Designing a nanobody against glutathione-dependent peroxiredoxin

The target is glutathione-dependent peroxiredoxin: MRKKELQLILIINRRDNMQNYSLLFKDKRVAIFGLPGAFTPTCSSKHLPEYEAMADELLQHVDDIYCVSVNDKFVMDAWANSLNIEKVKTIPDGNGDFTSEILMLVDKSNKGFGKRSWRYSAILKDGVIEKMFIEEGKGHNVPTDYDPYEVSDPKTMLKYLKGE

The starting binder is a nanobody, numbered sequentially along its chain: QVQLQESGGGLVQAGGSLRLSCAASGRTEDIFFVGWFRQAPGKEREFVATVEWNDDDTVYADFVKGRFTLSRDNAKNMVYLQMNSLKPEDTAVYYCGALVRDPDSGPRSFYLYWGQGTQVTVSS

The two are predicted to dock like this:
Amino acid sequence: MRKKELQLILIINRRDNMQNYSLLFKDKRVAIFGLPGAFTPTCSSKHLPEYEAMADELLQHVDDIYCVSVNDKFVMDAWANSLNIEKVKTIPDGNGDFTSEILMLVDKSNKGFGKRSWRYSAILKDGVIEKMFIEEGKGHNVPTDYDPYEVSDPKTMLKYLKGE
Amino acid sequence: QVQLQESGGGLVQAGGSLRLSCAASGRTEDIFFVGWFRQAPGKEREFVATVEWNDDDTVYADFVKGRFTLSRDNAKNMVYLQMNSLKPEDTAVYYCGALVRDPDSGPRSFYLYWGQGTQVTVSS
């Protein structure tokens, strides 16, 4: 079993307590990106596939790349498989605990989604935010057609990681 | 430039109370979130409580269980952590941390800035 698969199994089995996420990130520099949900349009057509496509370059600067979403493991696994994701790892944040801790949990009830992640990316070092890119206009029940994707992309992250 | 200065730490008996203060100064308009974190010797740093700078959305760690309350004085750019019913397990260095806009990296780029920390010791 590959190391990333074992870590994902442990996270899912322990059901999202904060200590488990801290152990996952301990002594590592990692890239993460959070998004409103598995199987949703921008997440599926742009955000996750773009990080997968640039994963080799990003992994020269970070130890792992994680996609975080307020979805359960079964939904995240099916989604990643449908997109042939091999290098990016998923973190199913189904209870929203991780997303809430970094202040990215928003109400999307006007879309019928309940509580979900705002769109962002970040570099974590030893589980602590080193840098964060947050899409404009974070709020609760923003207009249903408002879903910016401008700074949380992998090109912006790679530019930061290279010192550019 | 944002600066953060913690105060209010000290030694207290179990069951007692302390109030921590975080004074923010400089370009405080660049603060997105601010909050409290703690680190005990030999343990990982952990989240305690955070609030959006321009909103009252406050989030607490589960272990707080109503014992701690985060509050703000907007006129003074102060953030407080009222800690009640303190336990020996609450012994740690408490840090004020803020997610701050990086003016050199564009308007939607942020970094996490830390104060120097204040020691809280709870004796049994």

All structures and outcomes here are computed predictions rather than measurements, and real binding may differ.

Trial 1. Introducing D57Y into the starting design, our first reference, is predicted to lower binding. In the reference, D57 in the binder's CDR2 loop makes a hydrogen bond to target H140. The variant has no reliable pose, so its contacts are unknown. A bulky, rigid ring may be poorly shaped to preserve that bond. D57 stays.

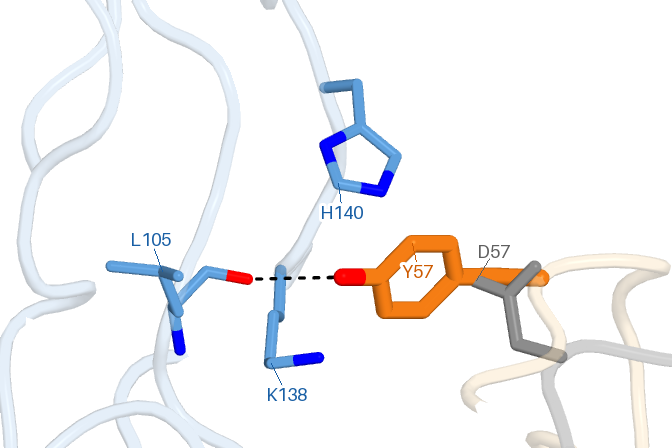
D57Y near target L105, K138 and H140, with the old side chain in gray, the new one in orange and target residues in blue. Throughout, dashed lines are the polar contacts of just the one model drawn; the discussion ignores those that don't recur across predictions.

Trial 2. For V59F, S105N and R108K together, the predicted result is a loss in binding relative to the reference. Binder V59 in CDR2 only grazes target S100, as S105 in CDR3 does target K131. R108, also in CDR3, forms a backbone-to-backbone hydrogen bond with target I134 and packs against E136 and V151. The variant cannot be placed with confidence, and the loss cannot be assigned to any one substitution. None is kept.

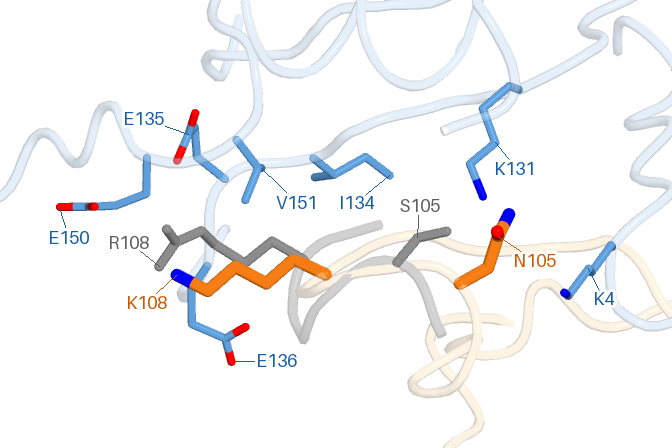
R108K and S105N near target K131, I134, E136 and V151.

Trial 3. With F33Q, the modelled association with the target seems to deteriorate. F33 in the binder's CDR1 rests against target L103, M104 and K138, a largely nonpolar surface. Glutamine trades the ring for a polar amide that probably covers this surface less well, and no dependable pose emerges. F33 stays.

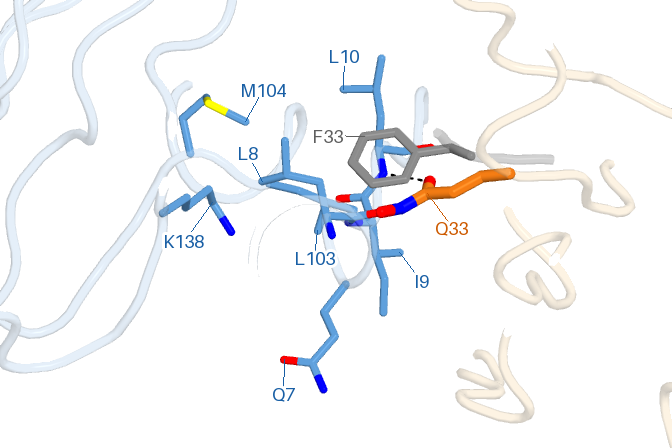
F33Q with target L103, M104, K138 and the stretch from Q7 to L10.

Trial 4. With F33R, interaction with the target is expected to be disfavoured. Arginine would put a positive charge where the binder's phenylalanine meets target L103 and M104, close to the positive K138. Partial burial and repulsion are both plausible costs, though the pose is too uncertain to show either. The reference is unchanged.

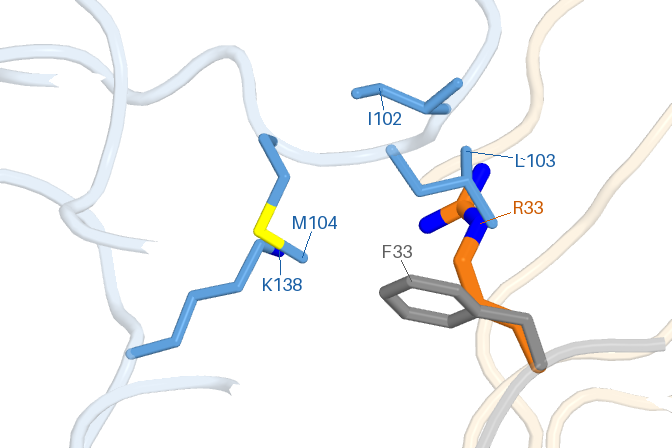
F33R laid onto the reference pose, beside target I102, L103, M104 and K138.

Trial 5. Introducing F33Y is predicted to weaken binding. Tyrosine retains the ring that the binder sets against target L103, M104 and K138 and adds only a hydroxyl, yet the placement becomes unreliable. Together with glutamine and arginine, this suggests that polar groups are unwelcome here, even on an aromatic ring. We keep phenylalanine.

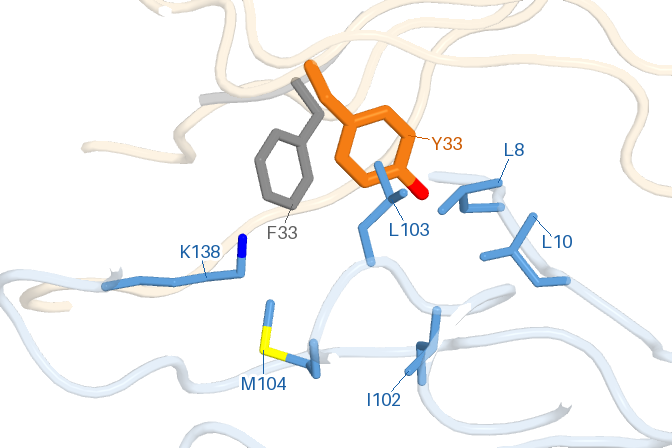
F33Y near target I102, L103, M104 and K138.

Trial 6. For L112M, the computed result is a gain in binding over the reference. This CDR3 position packs against target I129 both before and after, but the pose shifts. Binder F32 gains contact with target M104, while binder F33 leaves M104 and K138, and binder T50 leaves target L103. The flexible, unbranched methionine may let the binder settle more comfortably, although these contacts do not clearly explain the gain. The variant becomes the reference.

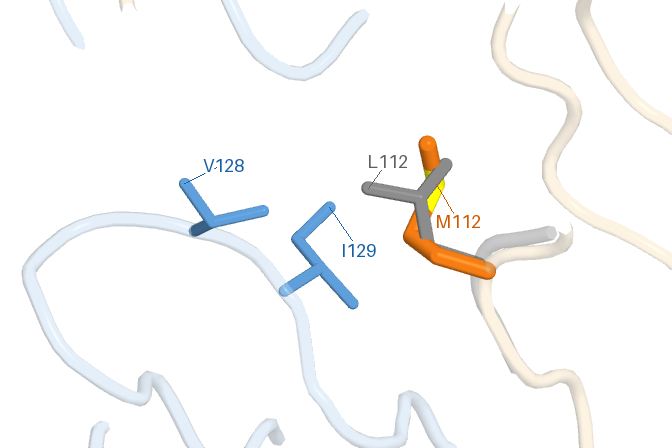
L112M beside target V128 and I129.

Trial 7. With V59E, the predicted association seems to deteriorate sharply. In the current reference, binder V59 packs against target L103. Glutamate would bring a charge to this hydrophobic contact, near the target's acidic E101, which may be why the model finds no convincing pose. V59 stays.

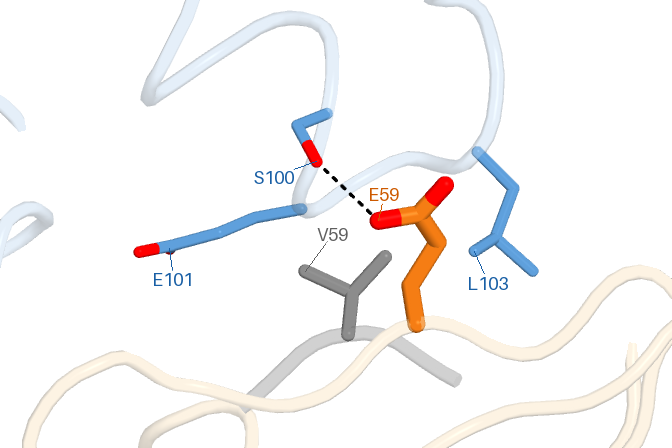
V59E near target S100, E101 and L103.

Trial 8. With E52Y, V59L and L99Q combined, interaction is expected to be strongly disfavoured. In the reference, E52 in the binder's CDR2 forms a salt bridge with target K138, V59 meets target L103, and L99 in CDR3 meets target M132. The substitutions remove the charge, enlarge the valine and make the leucine site polar. Any of these could matter, and the pose is unresolved. All are discarded.

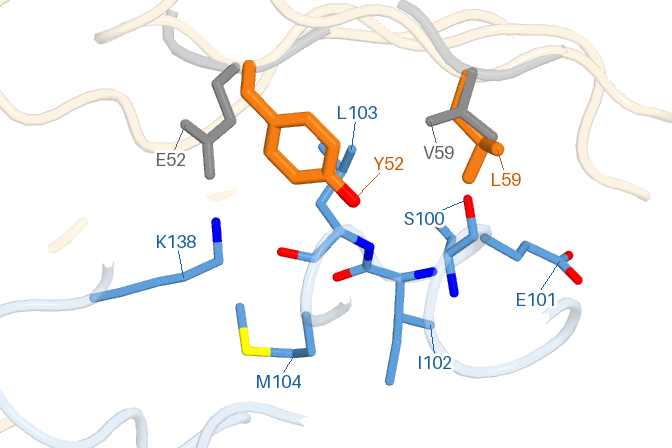
V59L and E52Y laid onto the reference pose, near target S100, L103, M104 and K138.

Trial 9. Introducing F110V is predicted to lower binding greatly. F110 in the binder's CDR3 hydrogen-bonds through its backbone to the backbone of target M132 and packs against I134, both on a target strand. Valine could in principle make the same backbone bond, so the missing ring is the likelier cause, though there is no trustworthy pose to confirm it. F110 stays.

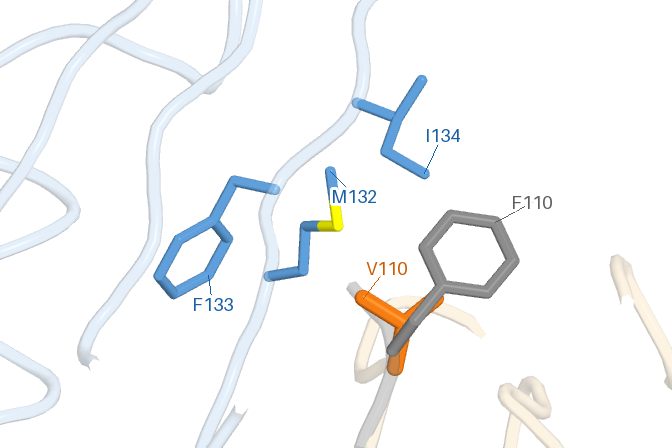
F110V laid onto the reference pose, along target M132, F133 and I134.

Trial 10. For L99Y, the modelled result is a large loss in binding relative to the reference. Binder L99 lies against target M132, a good match of nonpolar side chains. Tyrosine is longer, stiffer and polar at its tip, and the variant is not docked with any certainty. The site probably suits a compact hydrophobic residue, so we keep leucine.

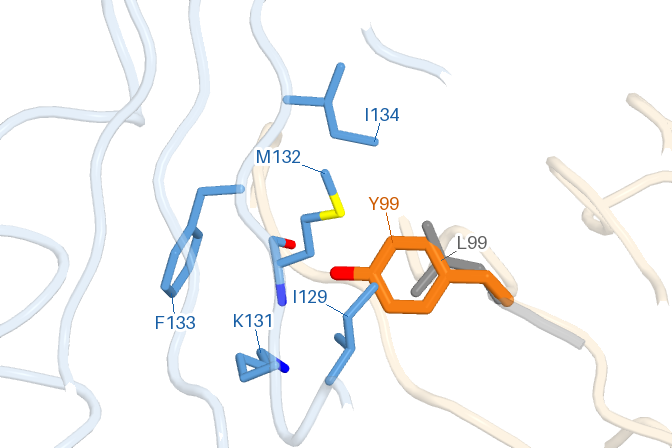
L99Y laid onto the reference pose, near target I129, K131, M132 and I134.

Trial 11. With P107V, the predicted association seems to improve greatly. P107 in the binder's CDR3 has no consistent target contact, whereas valine packs against target F133. Replacing proline also frees the backbone and favours an extended shape, which may suit a loop lying along a strand. The gain comes even though binder S105 loses a hydrogen bond to target K131 and binder R108 loses its packing against target V151. This variant is the new reference.

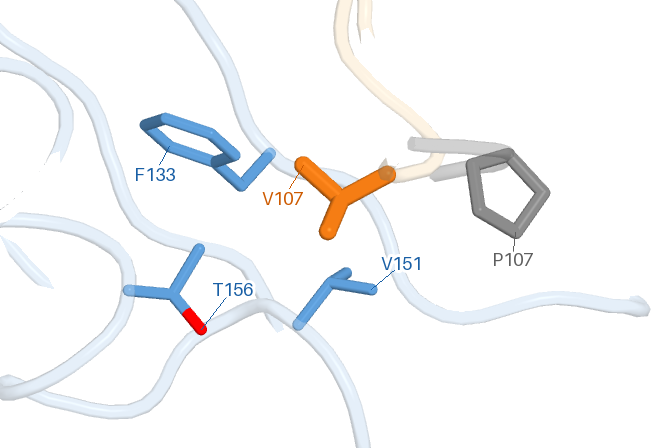
P107V near target F133, V151 and T156.

Trial 12. With F33N, interaction is expected to be disfavoured. Asparagine still touches target L103, as the phenylalanine does, but the pose moves. Binder F32 and T50 now reach L103 while binder V59 leaves it. Binder Y111 gains a hydrogen bond to target K131, and binder E44 moves away from the like-charged target D126. These apparent benefits do not compensate, which again suggests that position 33 needs its nonpolar ring. The reference stands.

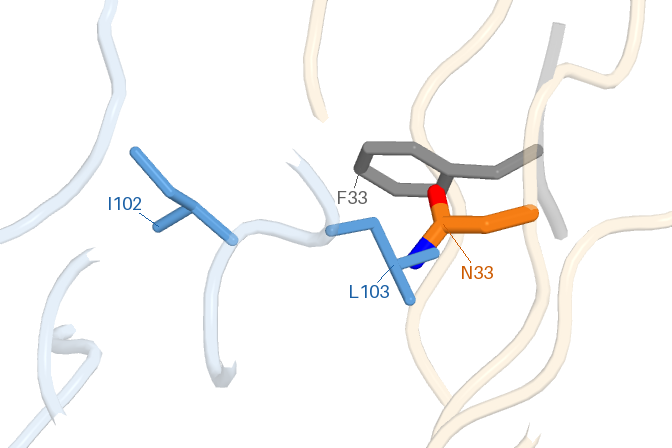
F33N beside target I102 and L103.

Trial 13. Introducing D57R is predicted to leave binding about the same. The binder's arginine keeps a hydrogen bond to target H140 and also packs against it, with a shift in pose. Histidine can donate or accept a hydrogen bond, which may explain why either charge serves, while the rigid tyrosine of trial 1 fares worse. The added packing brings no clear benefit, and the reference is unchanged.

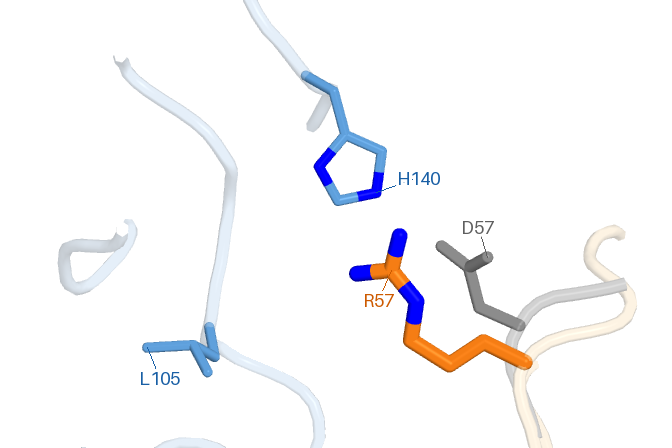
D57R near target L105 and H140.

Trial 14. For D57R, G97Y and Y111I together, the computed result is a gain in binding over the reference. Binder R57 again bonds to and packs against target H140. In CDR3, Y97 brushes target E101 where glycine had no stable contact, and I111 lightly touches target E130 and K131 where tyrosine grazed only E130. As the pose shifts, binder framework residue R45 gains a salt bridge and a hydrogen bond to the backbone at target D126, and binder E44 leaves that acidic neighbour. Binder T50 regains target L103, while binder F32 loses target M104. Since D57R alone is neutral, the gain probably involves the CDR3 substitutions, perhaps through better charge pairing in the new pose, but neither is tested alone. All three enter the reference.

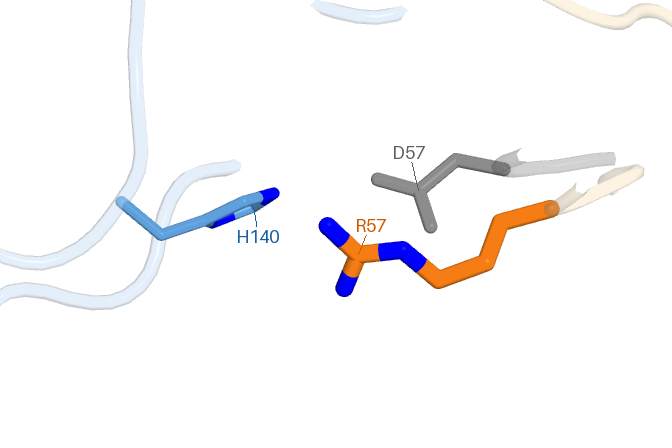
D57R beside target H140.

Trial 15. With R108K, the modelled association seems to deteriorate. In the reference, binder R108 hydrogen-bonds to the backbone of target I134 and packs against E136. Lysine keeps the packing and adds a salt bridge to E136, but the bond to I134 disappears and the pose shifts. An exposed salt bridge is probably worth less than a bond that holds the loop against the strand. R108 stays.

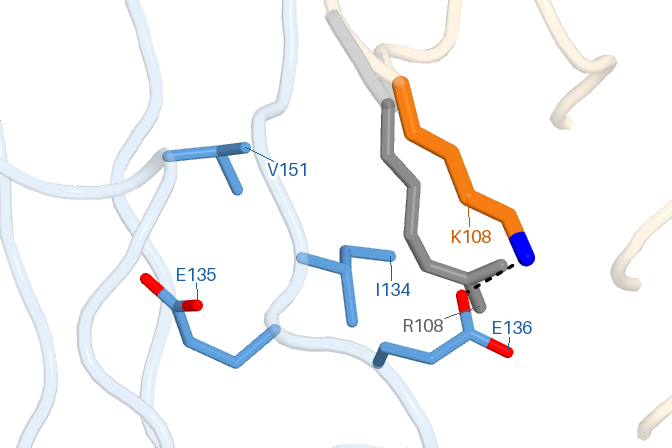
R108K near target I134, E135, E136 and V151.

Trial 16. With M112F, interaction is expected to be disfavoured. The binder's methionine packs against target I129, and phenylalanine touches both I129 and V128, so the contacts alone do not explain the loss. Methionine outperforms both leucine and phenylalanine, suggesting that flexibility matters more here than bulk. We keep M112.

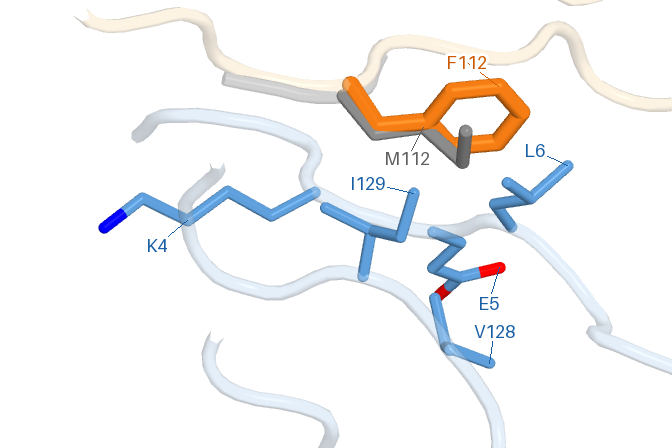
M112F near target V128, I129 and the stretch from K4 to L6.

Trial 17. Introducing F32W, R108L and S109I together is predicted to lower binding greatly. In the reference, F32 in the binder's CDR1 packs against target I134, and R108 bonds to the backbone of I134 and rests on E136. Binder S109 hydrogen-bonds to target K131 and packs against K131 and F133. The variant enlarges the ring and makes both CDR3 side chains nonpolar, but it has no credible pose and the effects cannot be separated. None is carried forward.

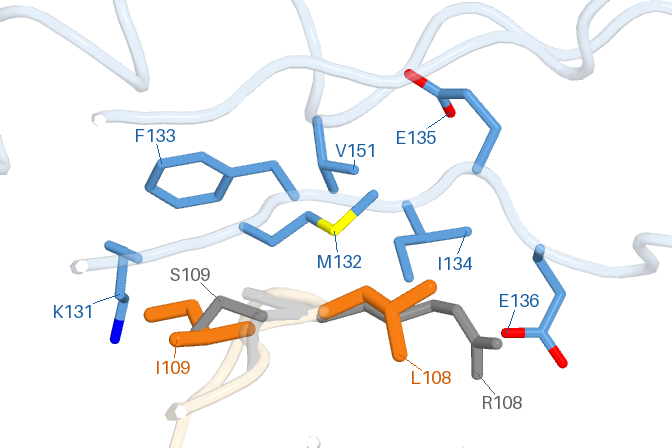
R108L and S109I laid onto the reference pose, along target K131 to E136 and V151.

Trial 18. For S109R, the predicted result is a large loss in binding relative to the reference. The binder's small serine fits against target K131 and F133 and offers the lysine a hydrogen bond. Arginine would add bulk and a like charge beside K131, and its placement is uncertain. Together with the isoleucine variant, this suggests a need for a small polar side chain. S109 stays.

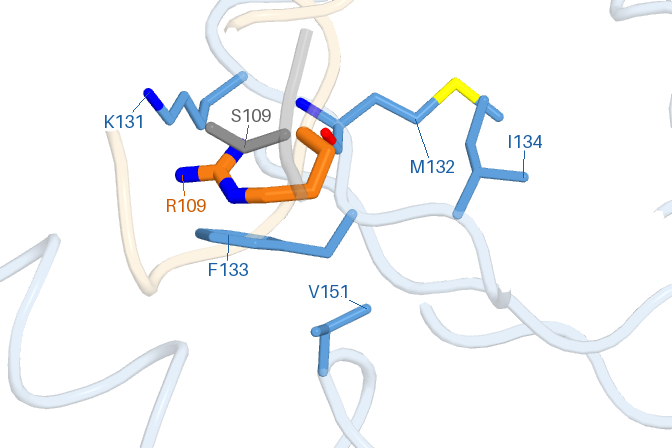
S109R laid onto the reference pose, near target K131, F133 and V151.

The best design overall is that of trial 14, carrying D57R, G97Y, P107V, Y111I and L112M. It is predicted to bind far better than the starting design, and its interface is modelled with confidence.

Its sequence is: QVQLQESGGGLVQAGGSLRLSCAASGRTEDIFFVGWFRQAPGKEREFVATVEWNDDRTVYADFVKGRFTLSRDNAKNMVYLQMNSLKPEDTAVYYCYALVRDPDSGVRSFIMYWGQGTQVTVSS

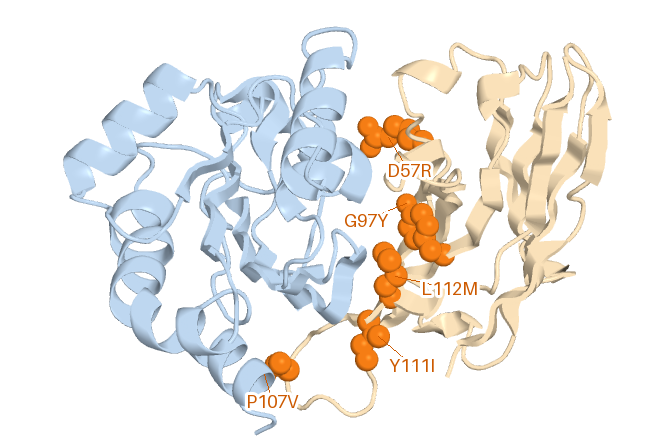
The final complex, with the target in pale blue, the binder in pale orange and the side chains that differ from the start as orange spheres.

The predictions favour a binder whose CDR3 lies along the target strand from V128 to I134, combining backbone hydrogen bonds with nonpolar packing. On the binder, that means valine at 107 against target F133, phenylalanine at 110 against M132 and I134, and leucine at 99 and a flexible methionine at 112 against I129. Binder F32 and W114 cover target I134 and V128 at the two ends. Binder R108 holds the bond to the I134 backbone, while a small serine at 109 and the acidic D102 engage target K131.

A second patch, around target L103, favours the binder's nonpolar F33 and V59, supported by T50, with F47 against neighbouring target E101. At the rim, binder E52, R45 and E44 pair with target K138, D126 and K26 respectively, and either aspartate or arginine at binder position 57 suits target H140.

The predictions argue against polar or charged groups at binder position 33, an acid at 59, tyrosine at 57 or 99, lysine at 108, a large cation at 109, shrinking 110 to valine and a rigid ring at 112. They favour side chains that fit the site over those that merely add contacts.